The starting design was a 126-residue nanobody that lay against a cupin protein from Actinomycetes, holding on almost entirely through its third complementarity-determining loop (CDR3). All structures and outcomes described here were computational predictions, not laboratory measurements.

Target sequence: MPIHSKSFEEPDERRSPEKTTVDVVKLPGASVARITFQPGWRWSECIRPVVGGESCQVRHVGTLISGEMEVVHDDGAKAHVTRGIAYVIEPGHDAWVVGDEPVVGLEFESQAAETYAKG

Starting nanobody sequence: DVQLVESGGGLVQAGGSLRVSCAASGRTSSLYAMGWFRQAPGKEREFVAAINLSTGNTYYADSVKGRFTISRDSAKNTVYLQMNSLKPEDTAVYYCAADNFLFLGVSIVEDEYDYWGQGTQVTVSS

A model of the two together, with the target as the first chain:
């Protein structure tokens, strides 16, 4: 079957660290996550307790549907990400929700991009 | 769906070395991380080490840093834990665990791991 689809309302995996919901749907050769971060969310406060380390080491490829987020890399580089912005965020960063609106975004598995290339 | 089988446990004297192995079978192409947890008698299961199967990045509990090394053989879907300079407090059942969820990073907490082995006993005599 050449078309595969799945609703984020029936995710294959869900994780809910503090102020966070990540819903993952798994498709042939790809994974897509819907991320939701509540106001007051910061990676170093909400995610670090689950994964450890001084900063996030995940490479993110995604886009925001709503909300606003600021990202700072270990070397001090900063970026603002808002609705409709596509991004790649390299390992070594912290991030936080800006304002009173939740951040909702879609992230495409950085490992899924490698999976597509392999097969 | 995914099966994990540990091996290599045993009795070793303090200061010695031991290597434990975990072979994964089944739907292993979906795995993003594999790691080791351990449980001593009367204690909660605790994180030991993990490896990101895509990047090769490794993660260690503070209590084992510098003494333990996690590695993998991707051709055999096997991860290893090389345990050097063993202490009596390292005595535990060592459990292999695997996770297919990496959007938040490789986890150091057991609740985030979906797949578990049966465990292998490591006993360090004083």
């Amino acid at each position: 079957m050449p078309i595969h689809s799945k609703s984020f309302e029936e995710p294959d995996e869900r994780r809910s660290p503090e102020k966070t919901t990540v819903d993952v749907v798994k498709l042939p050769g790809a994974s897509v996550a819907r991320i939701t971060f509540q106001p007051g969310w910061r990676w170093s406060e909400c995610i670090r307790p689950v994964v450890g380390g001084e900063s996030c080491q995940v490479r993110h490829v995604g886009t925001l549907i709503s909300g606003e987020m600021e990202v700072v890399h270990d070397d001090g580089a900063k970026a603002h990400v808002t609705r409709g912005i596509a991004y790649v965020i390299e390992p070594g960063h912290d991030a936080w929700v800006v304002g009173d609106e939740p951040v909702v975004g879609l992230e495409f598995e950085s490992q899924a991009a490698e999976t597509y290339a392999k097969g | 769906d995914v099966q994990l089988v540990e091996s290599g446990g045993g009795l070793v004297q303090a200061g010695g070395s031991l290597r434990v192995s975990c072979a994964a079978s089944g739907r292993t192409s979906s795995l993003y991380a594999m790691g080791w947890f351990r449980q001593a008698p009367g204690k909660e299961r605790e994180f030991v080490a993990a490896i990101n199967l895509s990047t090769g990045n490794t993660y260690y509990a503070d209590s084992v840093k510098g003494r333990f090394t996690i590695s993998r053989d991707s051709a055999k879907n096997t991860v290893y834990l090389q345990m050097n300079s063993l202490k009596p407090e390292d005595t535990a059942v060592y459990y292999c665990a695997a996770d297919n969820f990496l959007f938040l990073g490789v986890s150091i907490v057991e609740d985030e791991y979906d797949y578990w082995g049966q465990g292998t006993q490591v006993t360090v005599s004083s």

Residues were numbered sequentially along each chain, without an antibody numbering scheme. The binder's Phe101 and Phe103 rested on the target's strands, and its Leu104 lay between these and the helical Ile47. Binder residues 107 to 109 followed the target loop around Val50, while the binder's Asp99, Glu112 and Asp114 formed salt bridges with target Arg15. Each mutant was built on the current lead, the best design up to that point, and compared with it.

The first mutant changed leucine 104 to phenylalanine and serine 107 to leucine in CDR3, and was predicted to bind far less tightly than the current lead. Leu104 had nestled against target Arg15, Pro17, Val22 and Ile47, and Ser107 had hydrogen-bonded to the backbone of target Val50. No reliable pose emerged, perhaps because both replacements were bulkier and leucine lacked the hydroxyl.

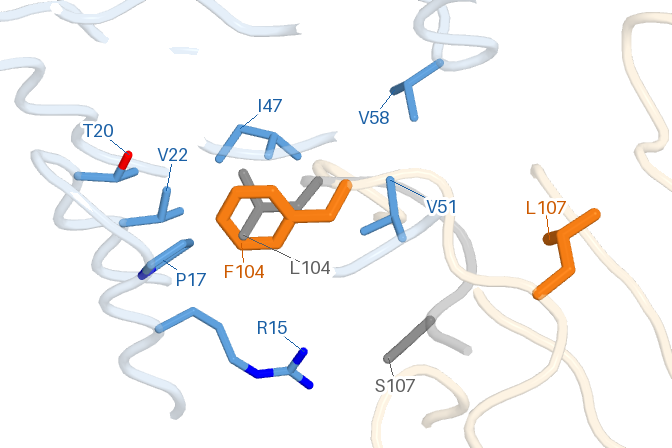
Leucine 104 to phenylalanine and serine 107 to leucine near target Arg15, Ile47 and Val51, with old side chains gray, new ones orange and target residues blue. These views use one predicted model apiece and draw its polar contacts as dashes; the description keeps to bonds found in a majority of the models.

Changing serine 54 to glutamate, leucine 104 to aspartate and glutamate 112 to leucine was classed as strongly lowering predicted affinity. Ser54, in CDR2, had made no lasting contact. The other mutations put a charge into a largely nonpolar site and removed a salt bridge to target Arg15, and either might explain the uncertain placement.

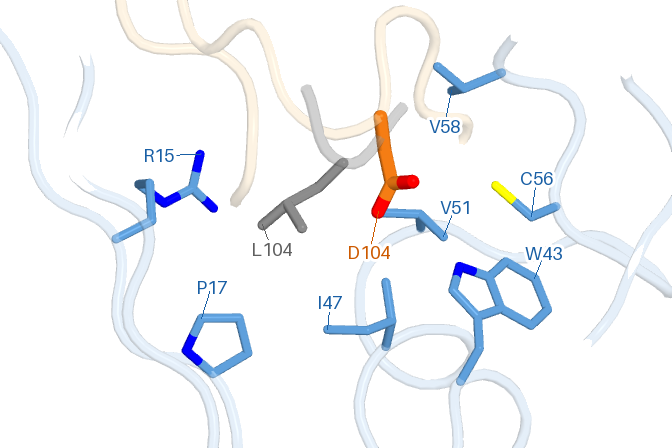
Leucine 104 to aspartate among target Arg15, Pro17, Trp43 and Ile47.

For phenylalanine 101 to glutamate with leucine 104 to phenylalanine, the computed verdict on binding was unfavorable. The Phe101 ring had covered target Glu13, Arg15, Val22 and Val24. A carboxylate would be expected to suit the valines poorly and repel Glu13, although the mutant gave no dependable structure to confirm this.

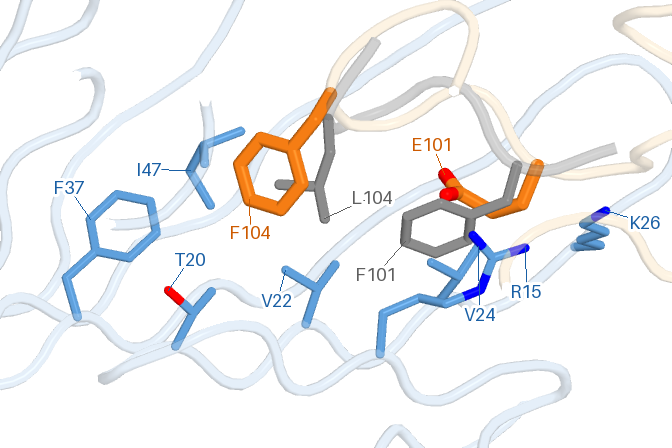
Phenylalanine 101 to glutamate and leucine 104 to phenylalanine beside target Arg15, Val22, Val24 and Ile47.

The binder bearing tyrosine 32 to arginine and glycine 105 to phenylalanine fell far behind the current lead in the predictions. Tyr32, in CDR1, had leaned on target Glu109, and Gly105 had only grazed target Val51 and Val58. Arginine might have paired with the glutamate, but the complex was left unresolved, possibly because a ring could not fit in place of glycine.

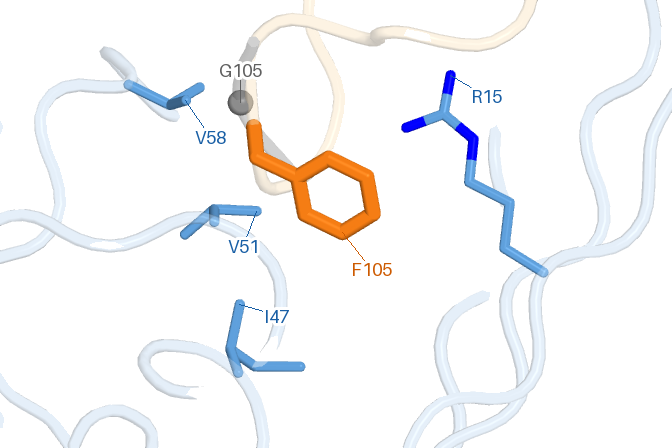
Glycine 105 to phenylalanine near target Ile47, Val51 and Val58.

With asparagine 52 to threonine and isoleucine 108 to asparagine, the nanobody was expected to bind much more weakly. Asn52, in CDR2, had no consistent partner, whereas Ile108 had shared a backbone hydrogen bond with target Val50 and pressed against Val51. Losing that nonpolar contact was the likelier reason that no clear pose remained.

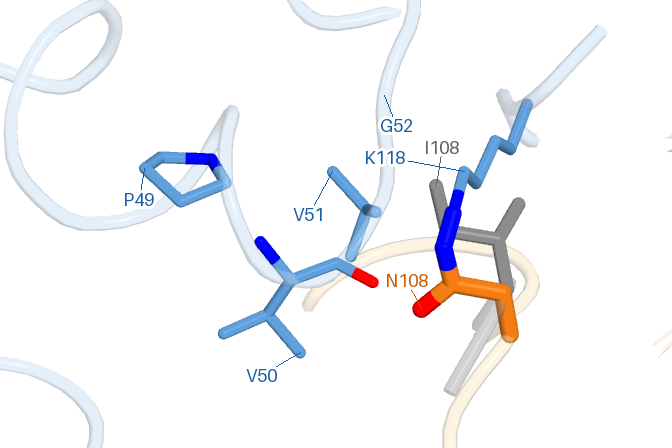
Isoleucine 108 to asparagine beside target Pro49, Val50, Val51 and Gly52.

Phenylalanine 101 to tyrosine with phenylalanine 103 to arginine was rated as sharply reducing modelled affinity. Phe103 had spread over target Val24, Ser31, Val32, Ala33, Glu107 and Glu109. Despite the nearby acids, the arginine-bearing mutant could not be placed with confidence, suggesting that ring packing mattered more than charge, though the added hydroxyl at 101 may also have interfered.

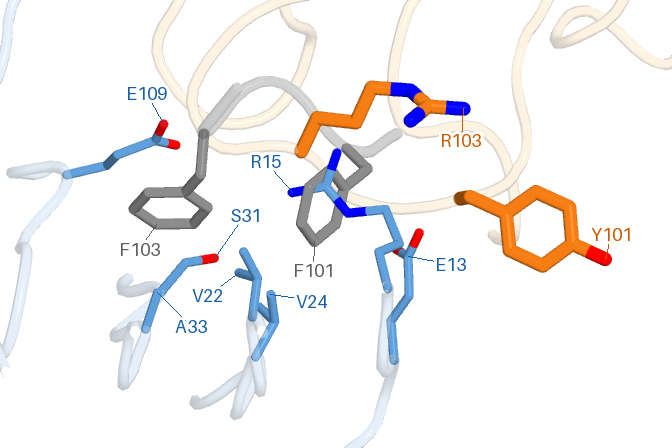
Phenylalanine 101 to tyrosine and phenylalanine 103 to arginine over target Glu13, Val24, Ala33 and Glu109.

For tyrosine 32 to serine with leucine 104 to arginine, the binding prediction was highly unfavorable. Serine removed the ring that had met target Glu109, and arginine brought a positive charge to a site bordered by target Arg15. No trustworthy pose resulted, consistent with position 104 preferring an uncharged side chain.

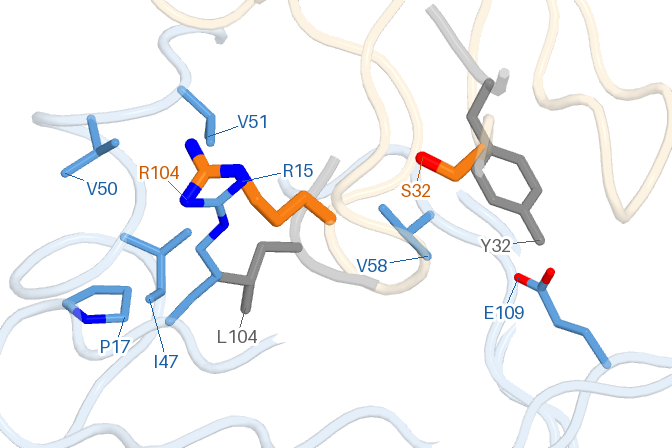
Tyrosine 32 to serine and leucine 104 to arginine with target Arg15, Ile47 and Glu109.

The mutant carrying valine 106 to isoleucine and isoleucine 108 to proline underperformed the current lead in computed binding. Val106 had only brushed target Val51. Proline lacks an amide hydrogen and restricts the chain, so it may have disrupted the backbone pairing with target Val50; the new arrangement remained uncertain.

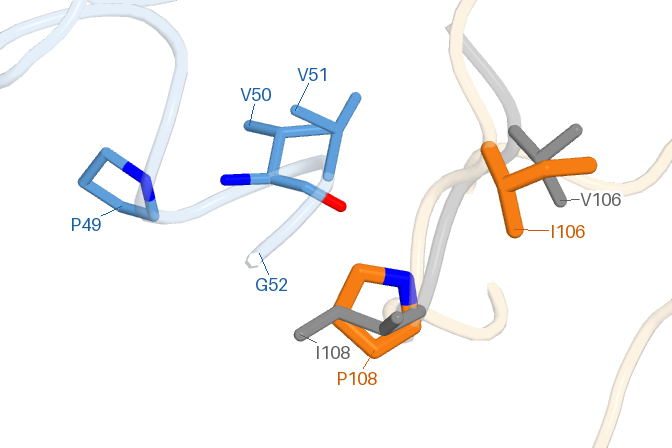
Valine 106 to isoleucine and isoleucine 108 to proline, overlaid on the earlier pose beside target Val50, Val51 and Gly52.

Isoleucine 108 to lysine with glutamate 112 to glutamine gave a nanobody predicted to bind less tightly. The first mutation set a charge where target Val51 had met a hydrocarbon, and the second neutralized a partner of target Arg15. Without a credible pose, their effects could not be separated.

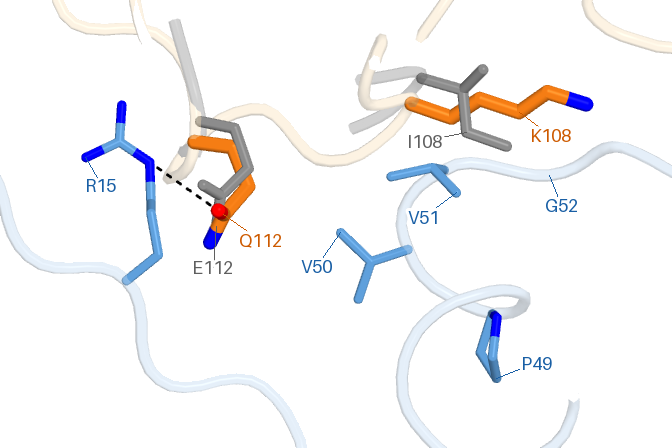
Isoleucine 108 to lysine and glutamate 112 to glutamine near target Arg15, Val50 and Val51.

Asparagine 52 to glutamine with serine 107 to methionine was classed as greatly weakening predicted binding, and yielded no firm placement. Since Asn52 had not steadily engaged the target, suspicion fell on methionine, which put a long side chain where a small one had bonded to the backbone of target Val50.

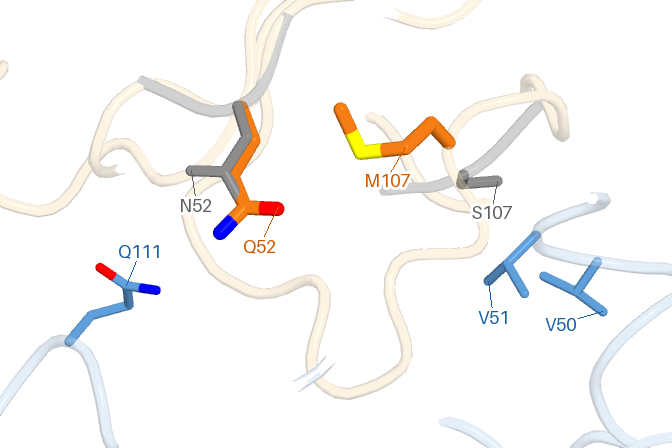
Asparagine 52 to glutamine and serine 107 to methionine, overlaid on the earlier pose with target Val50, Val51 and Gln111.

For tyrosine 59 to histidine, glycine 105 to isoleucine and glutamate 112 to serine, the modelled verdict was strongly unfavorable. Tyr59, in CDR2, had merely skimmed target Gln57, and serine gave up the salt bridge to target Arg15. The pose was again ambiguous, as when Gly105 was enlarged before, hinting that this position needed glycine's small size or flexibility.

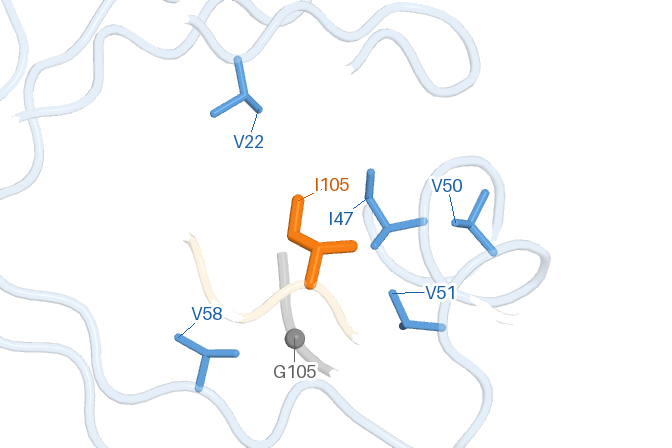
Glycine 105 to isoleucine among target Ile47, Val50, Val51 and Val58.

The binder bearing serine 107 to valine and glutamate 112 to tyrosine outperformed the current lead in the predictions and replaced it. Tyr112 kept the backbone hydrogen bond to target Arg15 and the contact with Val50, and traded the salt bridge for packing against Arg15 and Pro17. Val107 touched target Val50 and Val51 only lightly. The binder's Val106 gained a backbone hydrogen bond with target Gly52, while its Leu104 lost contact with target Val22. Neither the serine hydroxyl nor the glutamate charge had therefore been indispensable, and the earlier replacements at 107 may simply have been too long.

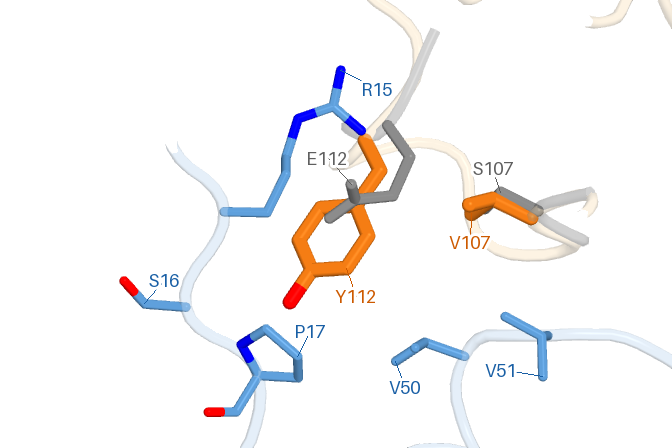
Serine 107 to valine and glutamate 112 to tyrosine against target Arg15, Pro17, Val50 and Val51.

On this background, phenylalanine 101 to tryptophan with phenylalanine 103 to leucine was expected to bind far less tightly. Both rings had lain on the target's strands, sharing Val24. No convincing pose was found; tryptophan may have crowded the first site, or leucine covered too little of the second.

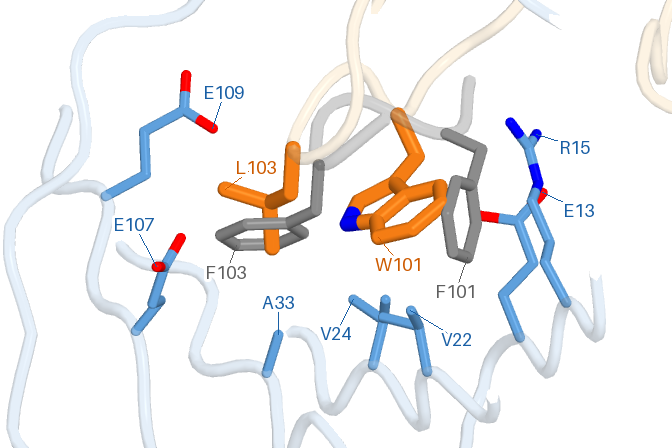
Phenylalanine 101 to tryptophan and phenylalanine 103 to leucine over target Arg15, Val22, Val24 and Ala33.

The mutant combining asparagine 100 to aspartate, phenylalanine 103 to tryptophan and tyrosine 112 to lysine was rated as enhancing predicted affinity and became the current lead. Trp103 retained the phenylalanine's contacts and also reached target Val22 and Phe108. Asp100 exchanged hydrogen bonds to target Glu13 and Lys26 for a salt bridge with Lys26, although it and the binder's Asp99 now sat near the like charge of Glu13. Lys112 kept only the backbone bond to target Arg15, and the binder's Leu104 shifted from Arg15 toward Val22. The broader ring and new salt bridge plausibly outweighed the losses, but neither was tested alone.

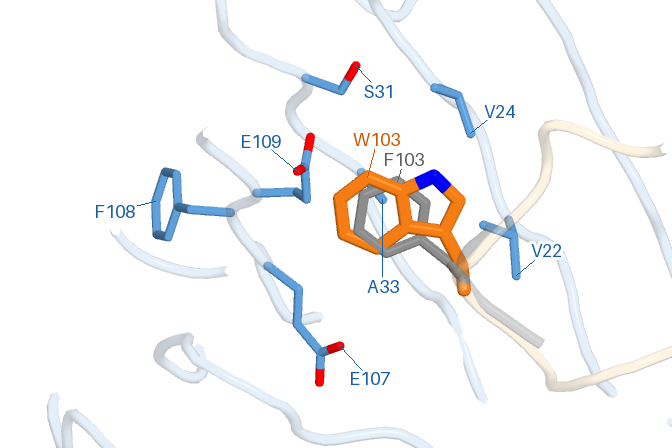
Phenylalanine 103 to tryptophan on target Val22, Val24, Ala33, Phe108 and Glu109.

For leucine 102 to asparagine with lysine 112 to tyrosine, the computed binding verdict was favorable, and both mutations were carried forward. Leu102 had simply rested against target Glu109, whereas asparagine hydrogen-bonded to it, a more natural match for a carboxylate. Tyr112 restored packing on target Arg15 and Val50 and removed a positive charge from beside the arginine. The binder's Tyr59 also reached target Gly53, its Leu104 returned from Val22 to Arg15, and its Asp99 no longer crowded Glu13.

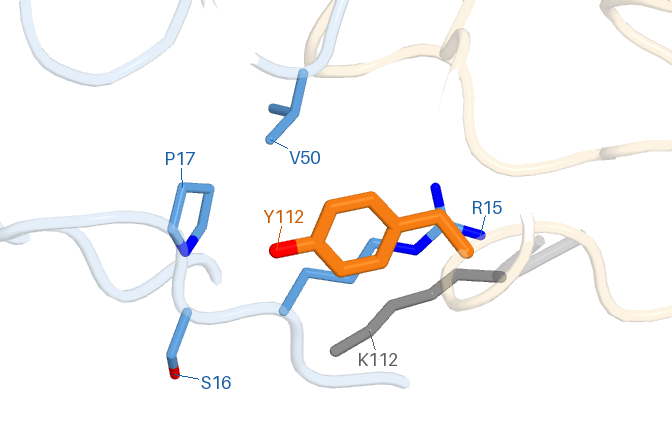
Lysine 112 to tyrosine beside target Arg15, Ser16, Pro17 and Val50.

The binder bearing leucine 104 to phenylalanine and isoleucine 108 to leucine fell well short of the current lead in predicted binding. Phe104 kept the leucine's contacts and added target Val22, while Leu108 preserved the backbone bond to target Val50 but moved its packing from Val50 toward Gly52. The binder's Trp103 left target Val24 and Ser31 for Ile35, Phe37 and His60, and its Tyr59 lost target Gly53. The larger ring at 104 may have displaced its neighbor, though the contacts did not clearly explain so large a decline.

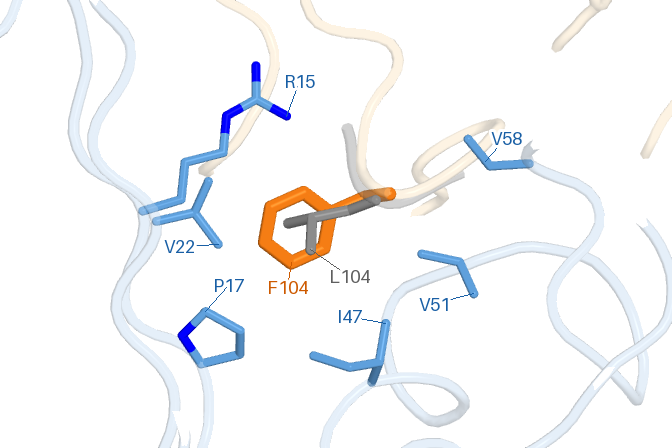
Leucine 104 to phenylalanine among target Arg15, Pro17, Val22 and Ile47.

With tyrosine 59 to leucine, valine 107 to leucine and tyrosine 112 to lysine, the nanobody was predicted to bind much less tightly, and its position was uncertain. The tyrosines had lain against target Gly52 and Gly53, and Arg15 and Val50, respectively. Because Lys112 had featured in an earlier lead, lost packing at 59 or extra length at 107 seemed the likelier causes.

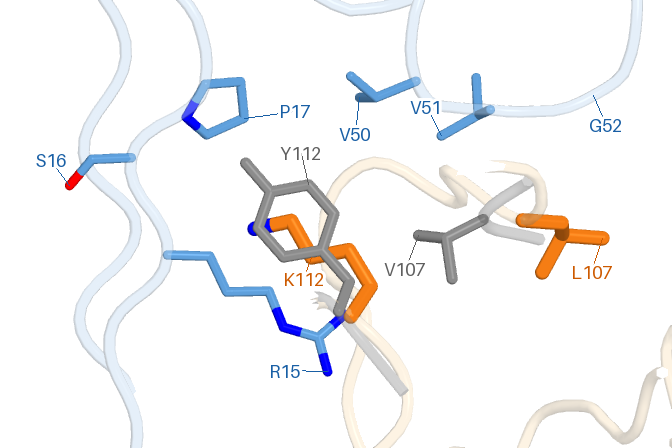
Valine 107 to leucine and tyrosine 112 to lysine, overlaid on the earlier pose near target Arg15, Pro17, Val50 and Val51.

The best design overall differed from the start by asparagine 100 to aspartate, leucine 102 to asparagine, phenylalanine 103 to tryptophan, serine 107 to valine and glutamate 112 to tyrosine. Its interface was confidently modelled, and its predicted binding was far better than that of the starting design.

Final nanobody sequence: DVQLVESGGGLVQAGGSLRVSCAASGRTSSLYAMGWFRQAPGKEREFVAAINLSTGNTYYADSVKGRFTISRDSAKNTVYLQMNSLKPEDTAVYYCAADDFNWLGVVIVEDYYDYWGQGTQVTVSS

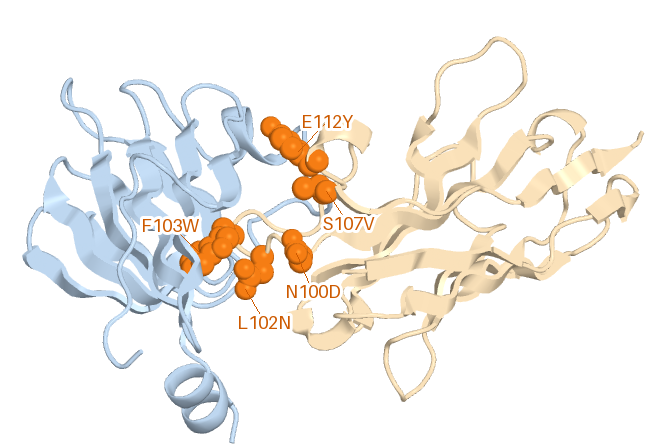
The whole final complex, with the target pale blue, the binder pale orange and the side chains that differ from the start as orange spheres.

The predictions favored a CDR3 that covered the target's strands with phenylalanine at 101 and a broad aromatic at 103, followed by leucine at 104 and glycine at 105. Along the target loop from Val50 to Gly52, they favored backbone hydrogen bonds from binder positions 106 and 108, a compact side chain at 107, isoleucine at 108 and valine at 109, with the binder's Tyr59 lying alongside. Target Arg15 was best met by aspartates at 99 and 114 and tyrosine at 112, and target Glu109 by a hydrogen-bond donor at 102. The value of Asp100 was less clear, since it ended near target Glu13 without its salt bridge to Lys26. The predictions argued against charge at 101, 103, 104 or 108, added bulk at 104 or 105, long side chains at 107 and proline at 108, although each of these was tested only alongside other mutations.